# Refining a minibinder against AF_1218

The surface that this minibinder covers on AF_1218, an uncharacterized protein from Archaeoglobus fulgidus, is mostly helical. Arginines flank a hydrophobic patch, and a short serine-containing loop extends the site. The 63-residue binder meets this surface mainly through its third helix.

Target sequence: MNGEVESRLRKYLERDKNGLRRELLRVLLEGKKFTTSEIHDILSRRGYSISPRGVSAMVGLISARLGILKTELGEKNRYYLKSEYADLVRKIVEEFE

Starting binder: NAFSEEERNRLPAPEMEALMRTYRRLAAKIKSAREKGEGWAERDEFEEELLDLILRISALEAQ

Predicted structure:
Amino acid sequence: MNGEVESRLRKYLERDKNGLRRELLRVLLEGKKFTTSEIHDILSRRGYSISPRGVSAMVGLISARLGILKTELGEKNRYYLKSEYADLVRKIVEEFE
Amino acid sequence: NAFSEEERNRLPAPEMEALMRTYRRLAAKIKSAREKGEGWAERDEFEEELLDLILRISALEAQ
């Protein structure tokens, strides 16, 4: 299980040319729950050129293919990193720094 | 539908047309792969290409 997630996470980050994918994972590593609007605001303030559509696409792919996120349902859905994957995600992100 | 007509009209027509052609081709490949029951590795590559395309369009939208 962790071996498959680790492999997919490395492939995800291998395509990260401008650091955007790494930065999204760093935001999620803060241990907070975020709406996609909040993620978009954070990434925009940090200088990344991305629209809300791009944020939704990245979050959707991470959730569906990597399986490392939980969704808290509400008026707006909030996303956060599954606790069992936090150490793995931190390790892999550091390798691509 | 990935993009509304309003969103497409915000980019120079030649660049948007090229992106939309690539998007249609890639979406067709993903659909065909799913219908054939092809393995996750091949579909993953097409889905990563699609994400890269959406992120490029997203960057232009943010300008």

All structures and binding effects here are model predictions, so experiments might show something different. Each trial introduced mutations into the parent, meaning the best binder so far.

## Trial 1: E47H, L51E

E47H with L51E gave a predicted gain, and this design became the parent. Binder Leu51 had rested against target Arg21, Ala57, Met58 and Leu61. Glutamate kept the Met58 and Leu61 contacts while forming salt bridges to target Arg21 and Arg65, and binder His47 settled against Arg65, which Glu47 had only grazed. The new charge pairing may have outweighed bridges lost by binder Asp44 and Asp52, though neither mutation was tested alone.

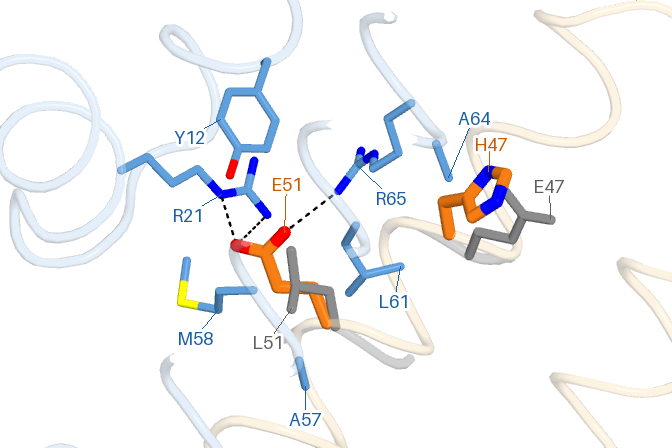
L51E and E47H near target Arg21, Met58, Leu61 and Arg65, with old side chains gray, new ones orange and target residues blue. In every panel, a dashed line is a polar contact in that particular model; some don't hold up in repeat predictions, and the text doesn't count them.

## Trial 2: H47S, E48Y, E61Y

The combination of H47S, E48Y and E61Y greatly underperformed in silico. No reliable binding arrangement emerged. Binder Glu48 had paired with target Arg15, Arg21 and Arg65, and binder Glu61 with target Arg53, so exchanging these acids for bulky neutral rings plausibly disturbed both charge and fit.

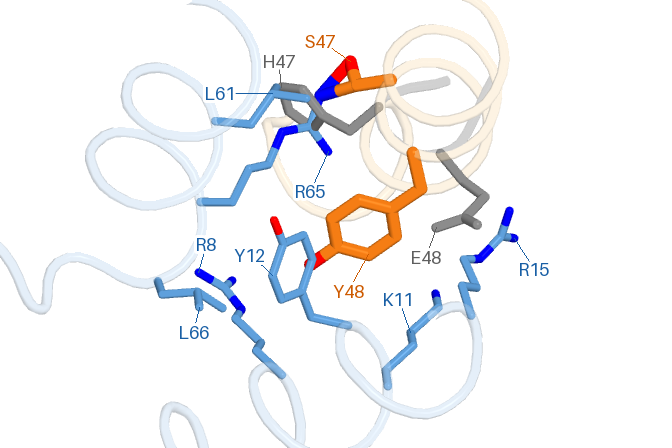
E48Y and H47S beside target Tyr12, Arg15 and Arg65.

## Trial 3: E48W, S58I

E48W and S58I together were predicted to be severely damaging. The binder could not be placed with confidence. Isoleucine lacks the hydroxyl through which binder Ser58 had hydrogen-bonded to target Ser51, while tryptophan removed a charge and added bulk. Either could have been responsible.

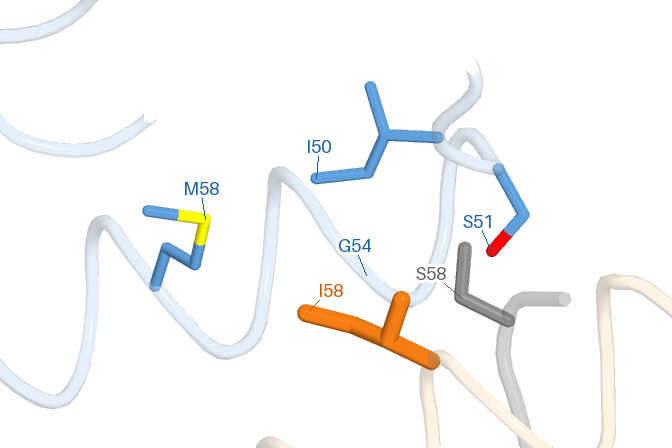
S58I with target Ile50, Ser51, Gly54 and Met58.

## Trial 4: W40E

W40E was predicted to be neutral and was not kept. Binder Trp40 had touched target Arg8 and Lys11 and hydrogen-bonded to the backbone of target Arg65. Glutamate formed a salt bridge to Arg8, perhaps offset by the loss of bridges from binder Asp44 to target Arg65 and binder Glu61 to target Arg53.

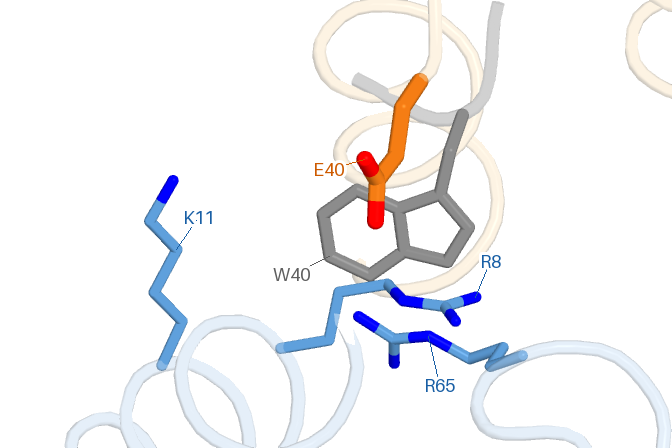
W40E near target Arg8, Lys11 and Arg65.

## Trial 5: M20L, F46L, E48L

M20L, F46L and E48L produced a large predicted gain and were carried forward. The binder shifted, and its position 48 traded salt bridges for leucine packing against target Tyr12, Arg15 and Leu61. A moderately sized hydrophobe can suit such a spot, since even arginine offers a nonpolar stem. Binder positions 20 and 46 made no lasting target contact, but may have contributed through the fold.

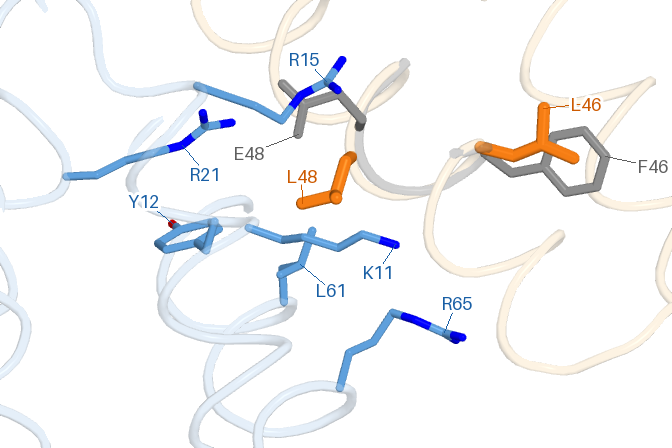
E48L and F46L, shown with target Tyr12, Arg15 and Leu61.

## Trial 6: D52W, S58Y

Pairing D52W with S58Y was expected to hurt badly. The modelled complex was too uncertain to interpret. In the parent, binder Asp52 bridged to target Arg15 and Arg21, and binder Ser58 bonded to target Ser51. Large aromatics probably could not stand in for these short polar side chains.

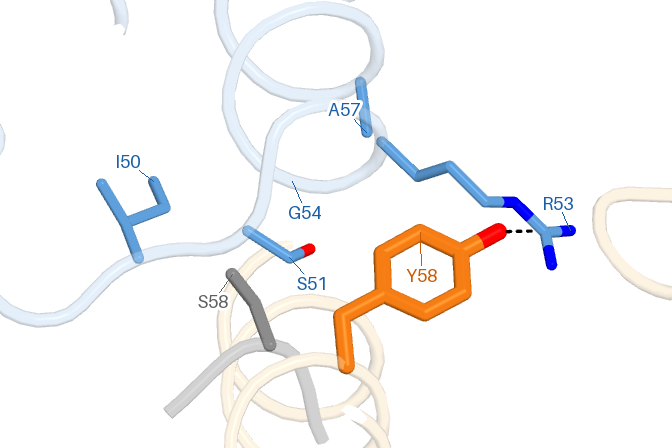
S58Y among target Ser51, Arg53, Gly54 and Ala57.

## Trial 7: H47A, L48A, D52W

A large predicted loss followed H47A, L48A and D52W. With no dependable placement, the explanation rests on the parent. The alanines removed side chains that had covered target Arg65, Tyr12, Arg15 and Leu61, and tryptophan again eliminated the charge of binder Asp52.

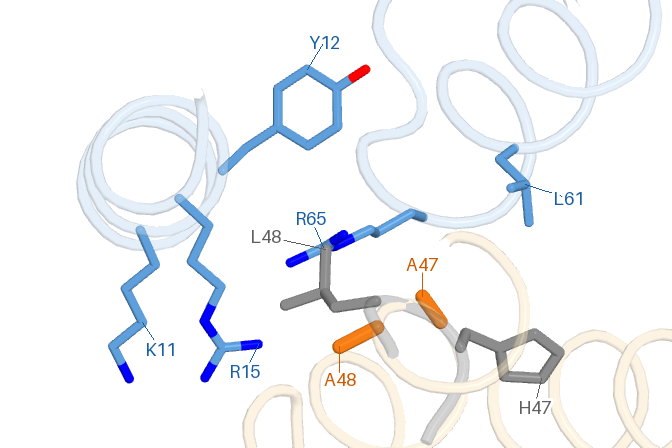
L48A and H47A facing target Tyr12, Arg15, Leu61 and Arg65.

## Trial 8: E51W

E51W alone was predicted to be strongly deleterious. Binder Glu51 had made a salt bridge to target Arg21 and hydrogen bonds to target Tyr12 and the Met58 backbone. Tryptophan lay against target Tyr12, Leu61, Arg65 and Leu66 but supplied none of those polar links, and binder Leu48 lost touch with Tyr12. The added bulk apparently did not compensate.

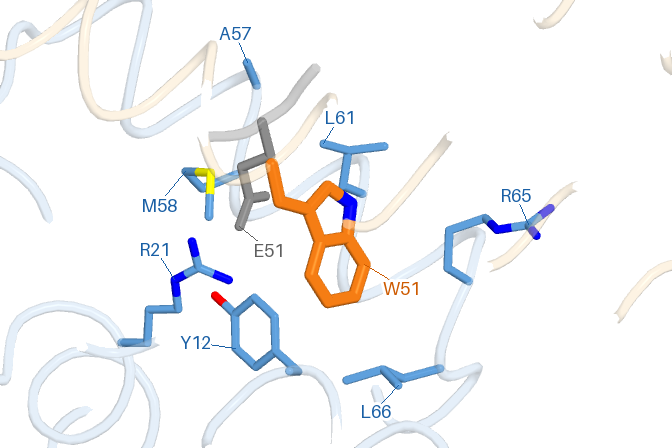
E51W amid target Tyr12, Arg21, Leu61, Arg65 and Leu66.

## Trial 9: A59S

A59S was predicted to be tolerated, without an advantage, so the parent stayed. Binder position 59 hydrogen-bonded to target Ser49 through its backbone both before and after, which may explain why a small side-chain change mattered little.

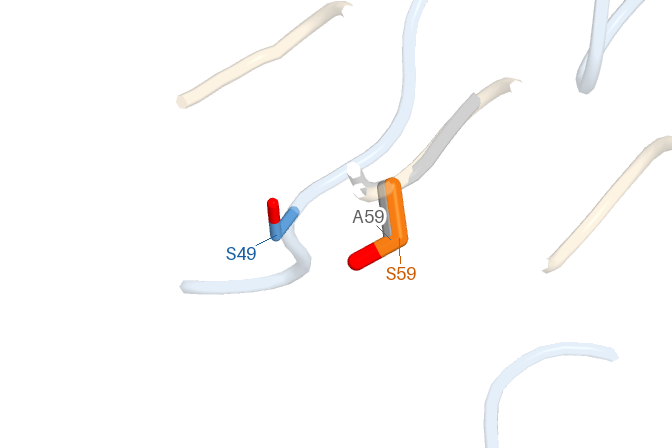
A59S next to target Ser49.

## Trial 10: D44E, L48E, E51S

With D44E, L48E and E51S, the design underperformed in silico by a wide margin. The binder shifted, and its position 44 gave up bridges to target Arg8 and Arg65 for contact with target Lys11. Binder Glu48 regained its arginine partners but lacked leucine's packing against target Tyr12 and Leu61, while binder Ser51 only hydrogen-bonded to target Arg21. The restored charge pairs seemingly could not cover these losses.

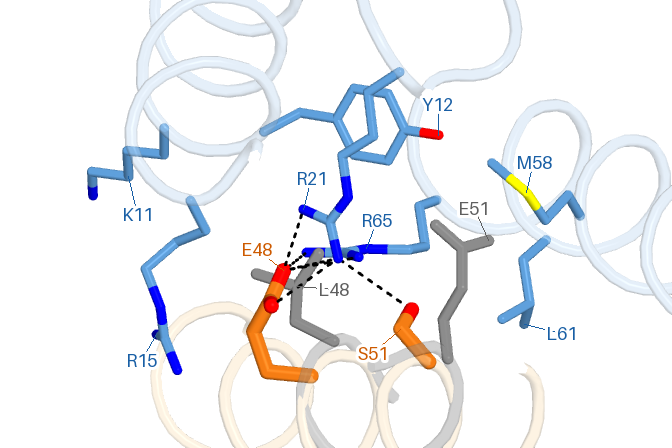
E51S and L48E near target Tyr12, Arg15, Arg21 and Arg65.

## Trial 11: I54W, L55Y, A59T

I54W, L55Y and A59T were predicted to be highly damaging as a set. No trustworthy docking resulted. Binder Ile54 had leaned on target Arg53 and Ala57, and binder Leu55 on target Leu20, Gly54 and Met58. Alanine and glycine let helices approach closely, so larger rings may have forced them apart.

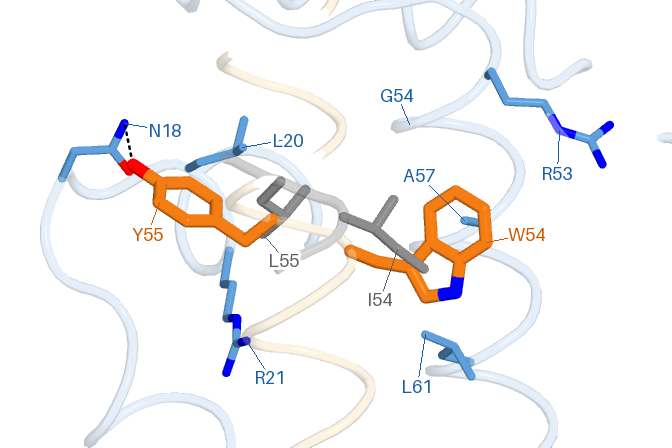
L55Y and I54W opposite target Leu20, Arg53, Gly54 and Ala57.

## Trial 12: F3L, W40E, E51N

F3L, W40E and E51N came out neutral in silico, leaving the parent in place. Binder Glu40 bridged to target Arg8 and Arg65. Binder Asn51 lost the links to target Arg21 and Tyr12, but still touched target Leu61 and bonded to the Ala57 backbone. Binder position 3 had no stable contact either way. A gain at 40 may have masked a loss at 51.

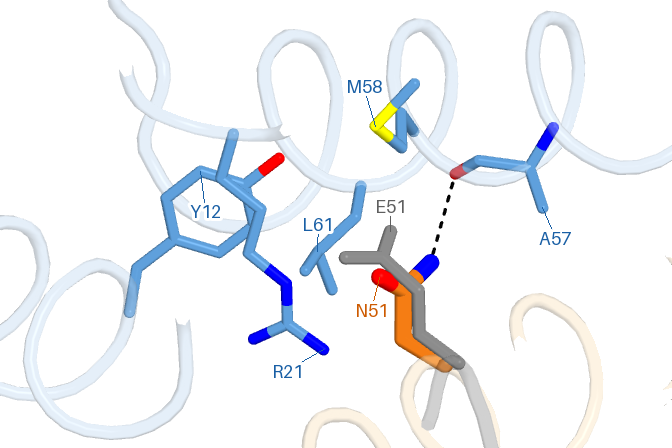
E51N with target Tyr12, Arg21, Ala57 and Leu61.

## Trial 13: W40E

W40E, now alone, outperformed the parent in silico and was adopted. Tryptophan's packing and backbone hydrogen bond gave way to salt bridges with target Arg8 and Arg65. In trial 4, the same glutamate had reached only Arg8, and other bridges had broken. The shift in trial 5 may have positioned it better, showing why a mutation can merit retesting in a new background.

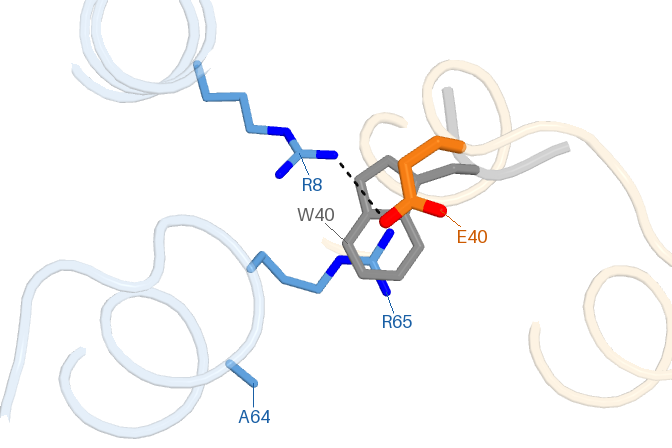
W40E beside target Arg8, Ala64 and Arg65.

## Trial 14: N1Q, L48W, E51Q

N1Q, L48W and E51Q brought a steep predicted loss. Binder Trp48 extended its reach to target Lys11, Arg65 and Leu66, while binder Gln51 kept a hydrogen bond to target Tyr12 but lost the Arg21 bridge. Binder position 1 was scarcely involved, but binder Phe3, Glu7 and Ile54 all lost contacts with target Arg53. Extra local contact may have come at the expense of overall fit.

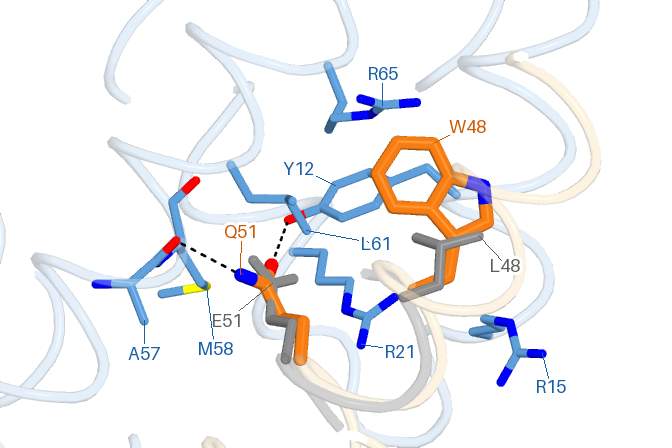
L48W and E51Q among target Tyr12, Arg15, Arg21 and Leu61.

## Trial 15: H47E, A62M

H47E plus A62M was expected to hurt considerably. Binder Glu47 only brushed target Arg65, where histidine had rested, so a nearby opposite charge did not guarantee a salt bridge. Binder Met62 added target Ser51 to alanine's contacts with Ser49 and Ile50, while binder Ala59 lost its backbone bond to Ser49. Lost histidine packing or crowding at the loop could explain the result.

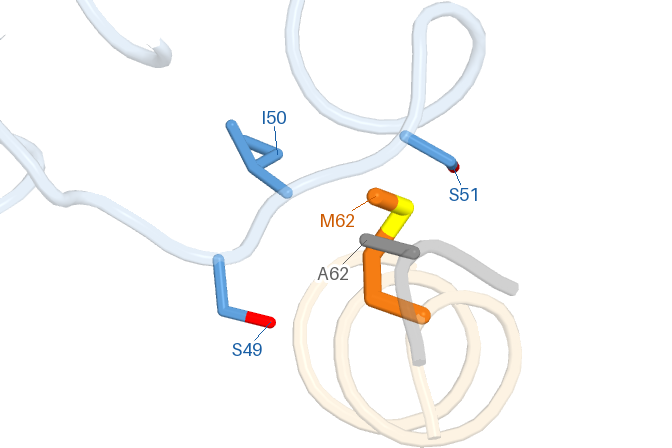
A62M at target Ser49, Ile50 and Ser51.

## Trial 16: H47E, L48E, E51G

Together, H47E, L48E and E51G were predicted to be sharply deleterious. The binder found no convincing position. The mutations replaced side chains that had engaged target Tyr12, Arg21, Leu61 and Arg65, and glycine may also have weakened the binder's helix.

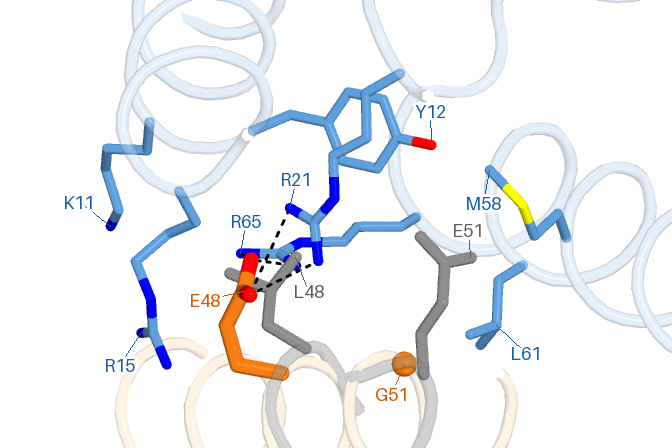
L48E and E51G near target Tyr12, Arg21, Met58 and Leu61.

## Trial 17: D52Q

D52Q underperformed in silico and was discarded. Binder Asp52 had formed salt bridges with target Arg15 and Arg21, whereas neutral glutamine hardly touched them. This single mutation suggests that negative charge mattered here, although binder Phe3 and Glu7 also lost contacts with target Arg53.

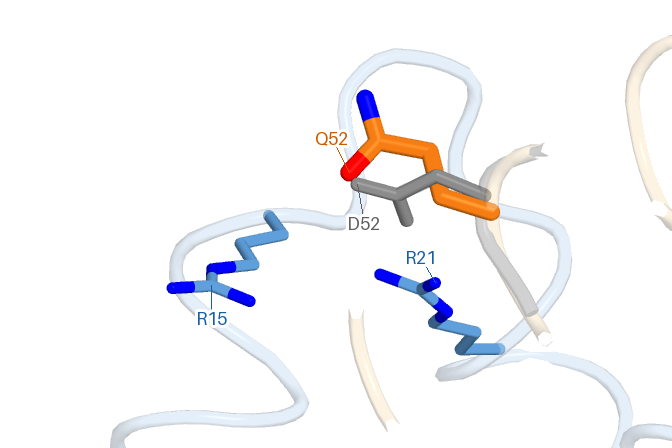
D52Q with target Arg15 and Arg21.

## What the target wants from a binder

The best design came from trial 13. Carrying M20L, W40E, F46L, E47H, E48L and L51E, it far outperformed the starting binder in silico and had a confidently predicted interface.

Final binder: NAFSEEERNRLPAPEMEALLRTYRRLAAKIKSAREKGEGEAERDELHLELEDLILRISALEAQ

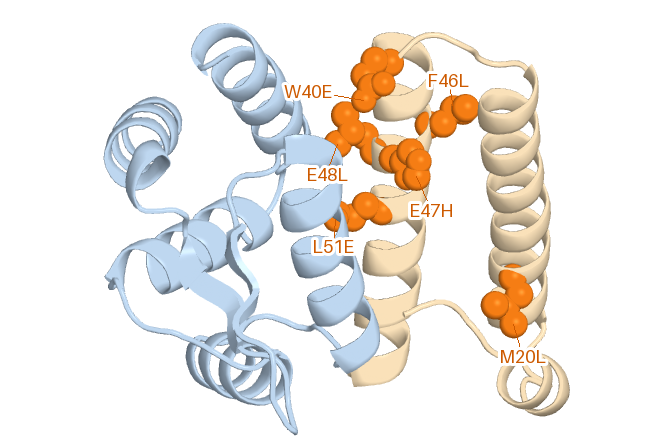
The final complex, with the target pale blue, the binder pale orange and side chains that differ from the start as orange spheres.

The predictions favor a helix that combines well-placed acids with moderately sized hydrophobes. Binder Glu40 and Asp44 paired with target Arg8 and Arg65, and binder Asp52 with target Arg15 and Arg21. Binder Glu51 joined packing with polar links to target Tyr12 and Arg21, although asparagine was tolerated in one combination. Binder Glu7 and Glu61 held target Arg53.

For packing, the favored design placed binder His47 on target Arg65, binder Leu48 against target Tyr12 and Leu61, and binder Ile54 and Leu55 across target Gly54, Ala57 and Met58. Small side chains at binder positions 58, 59 and 62 met the target loop from Ser49 to Ser51.

The predictions argue most directly against tryptophan at binder position 51 and against neutralizing Asp52. They also disfavor aromatics at binder positions 48, 52, 54 and 55, and extra bulk beside the target loop, though that evidence came only from combined mutations.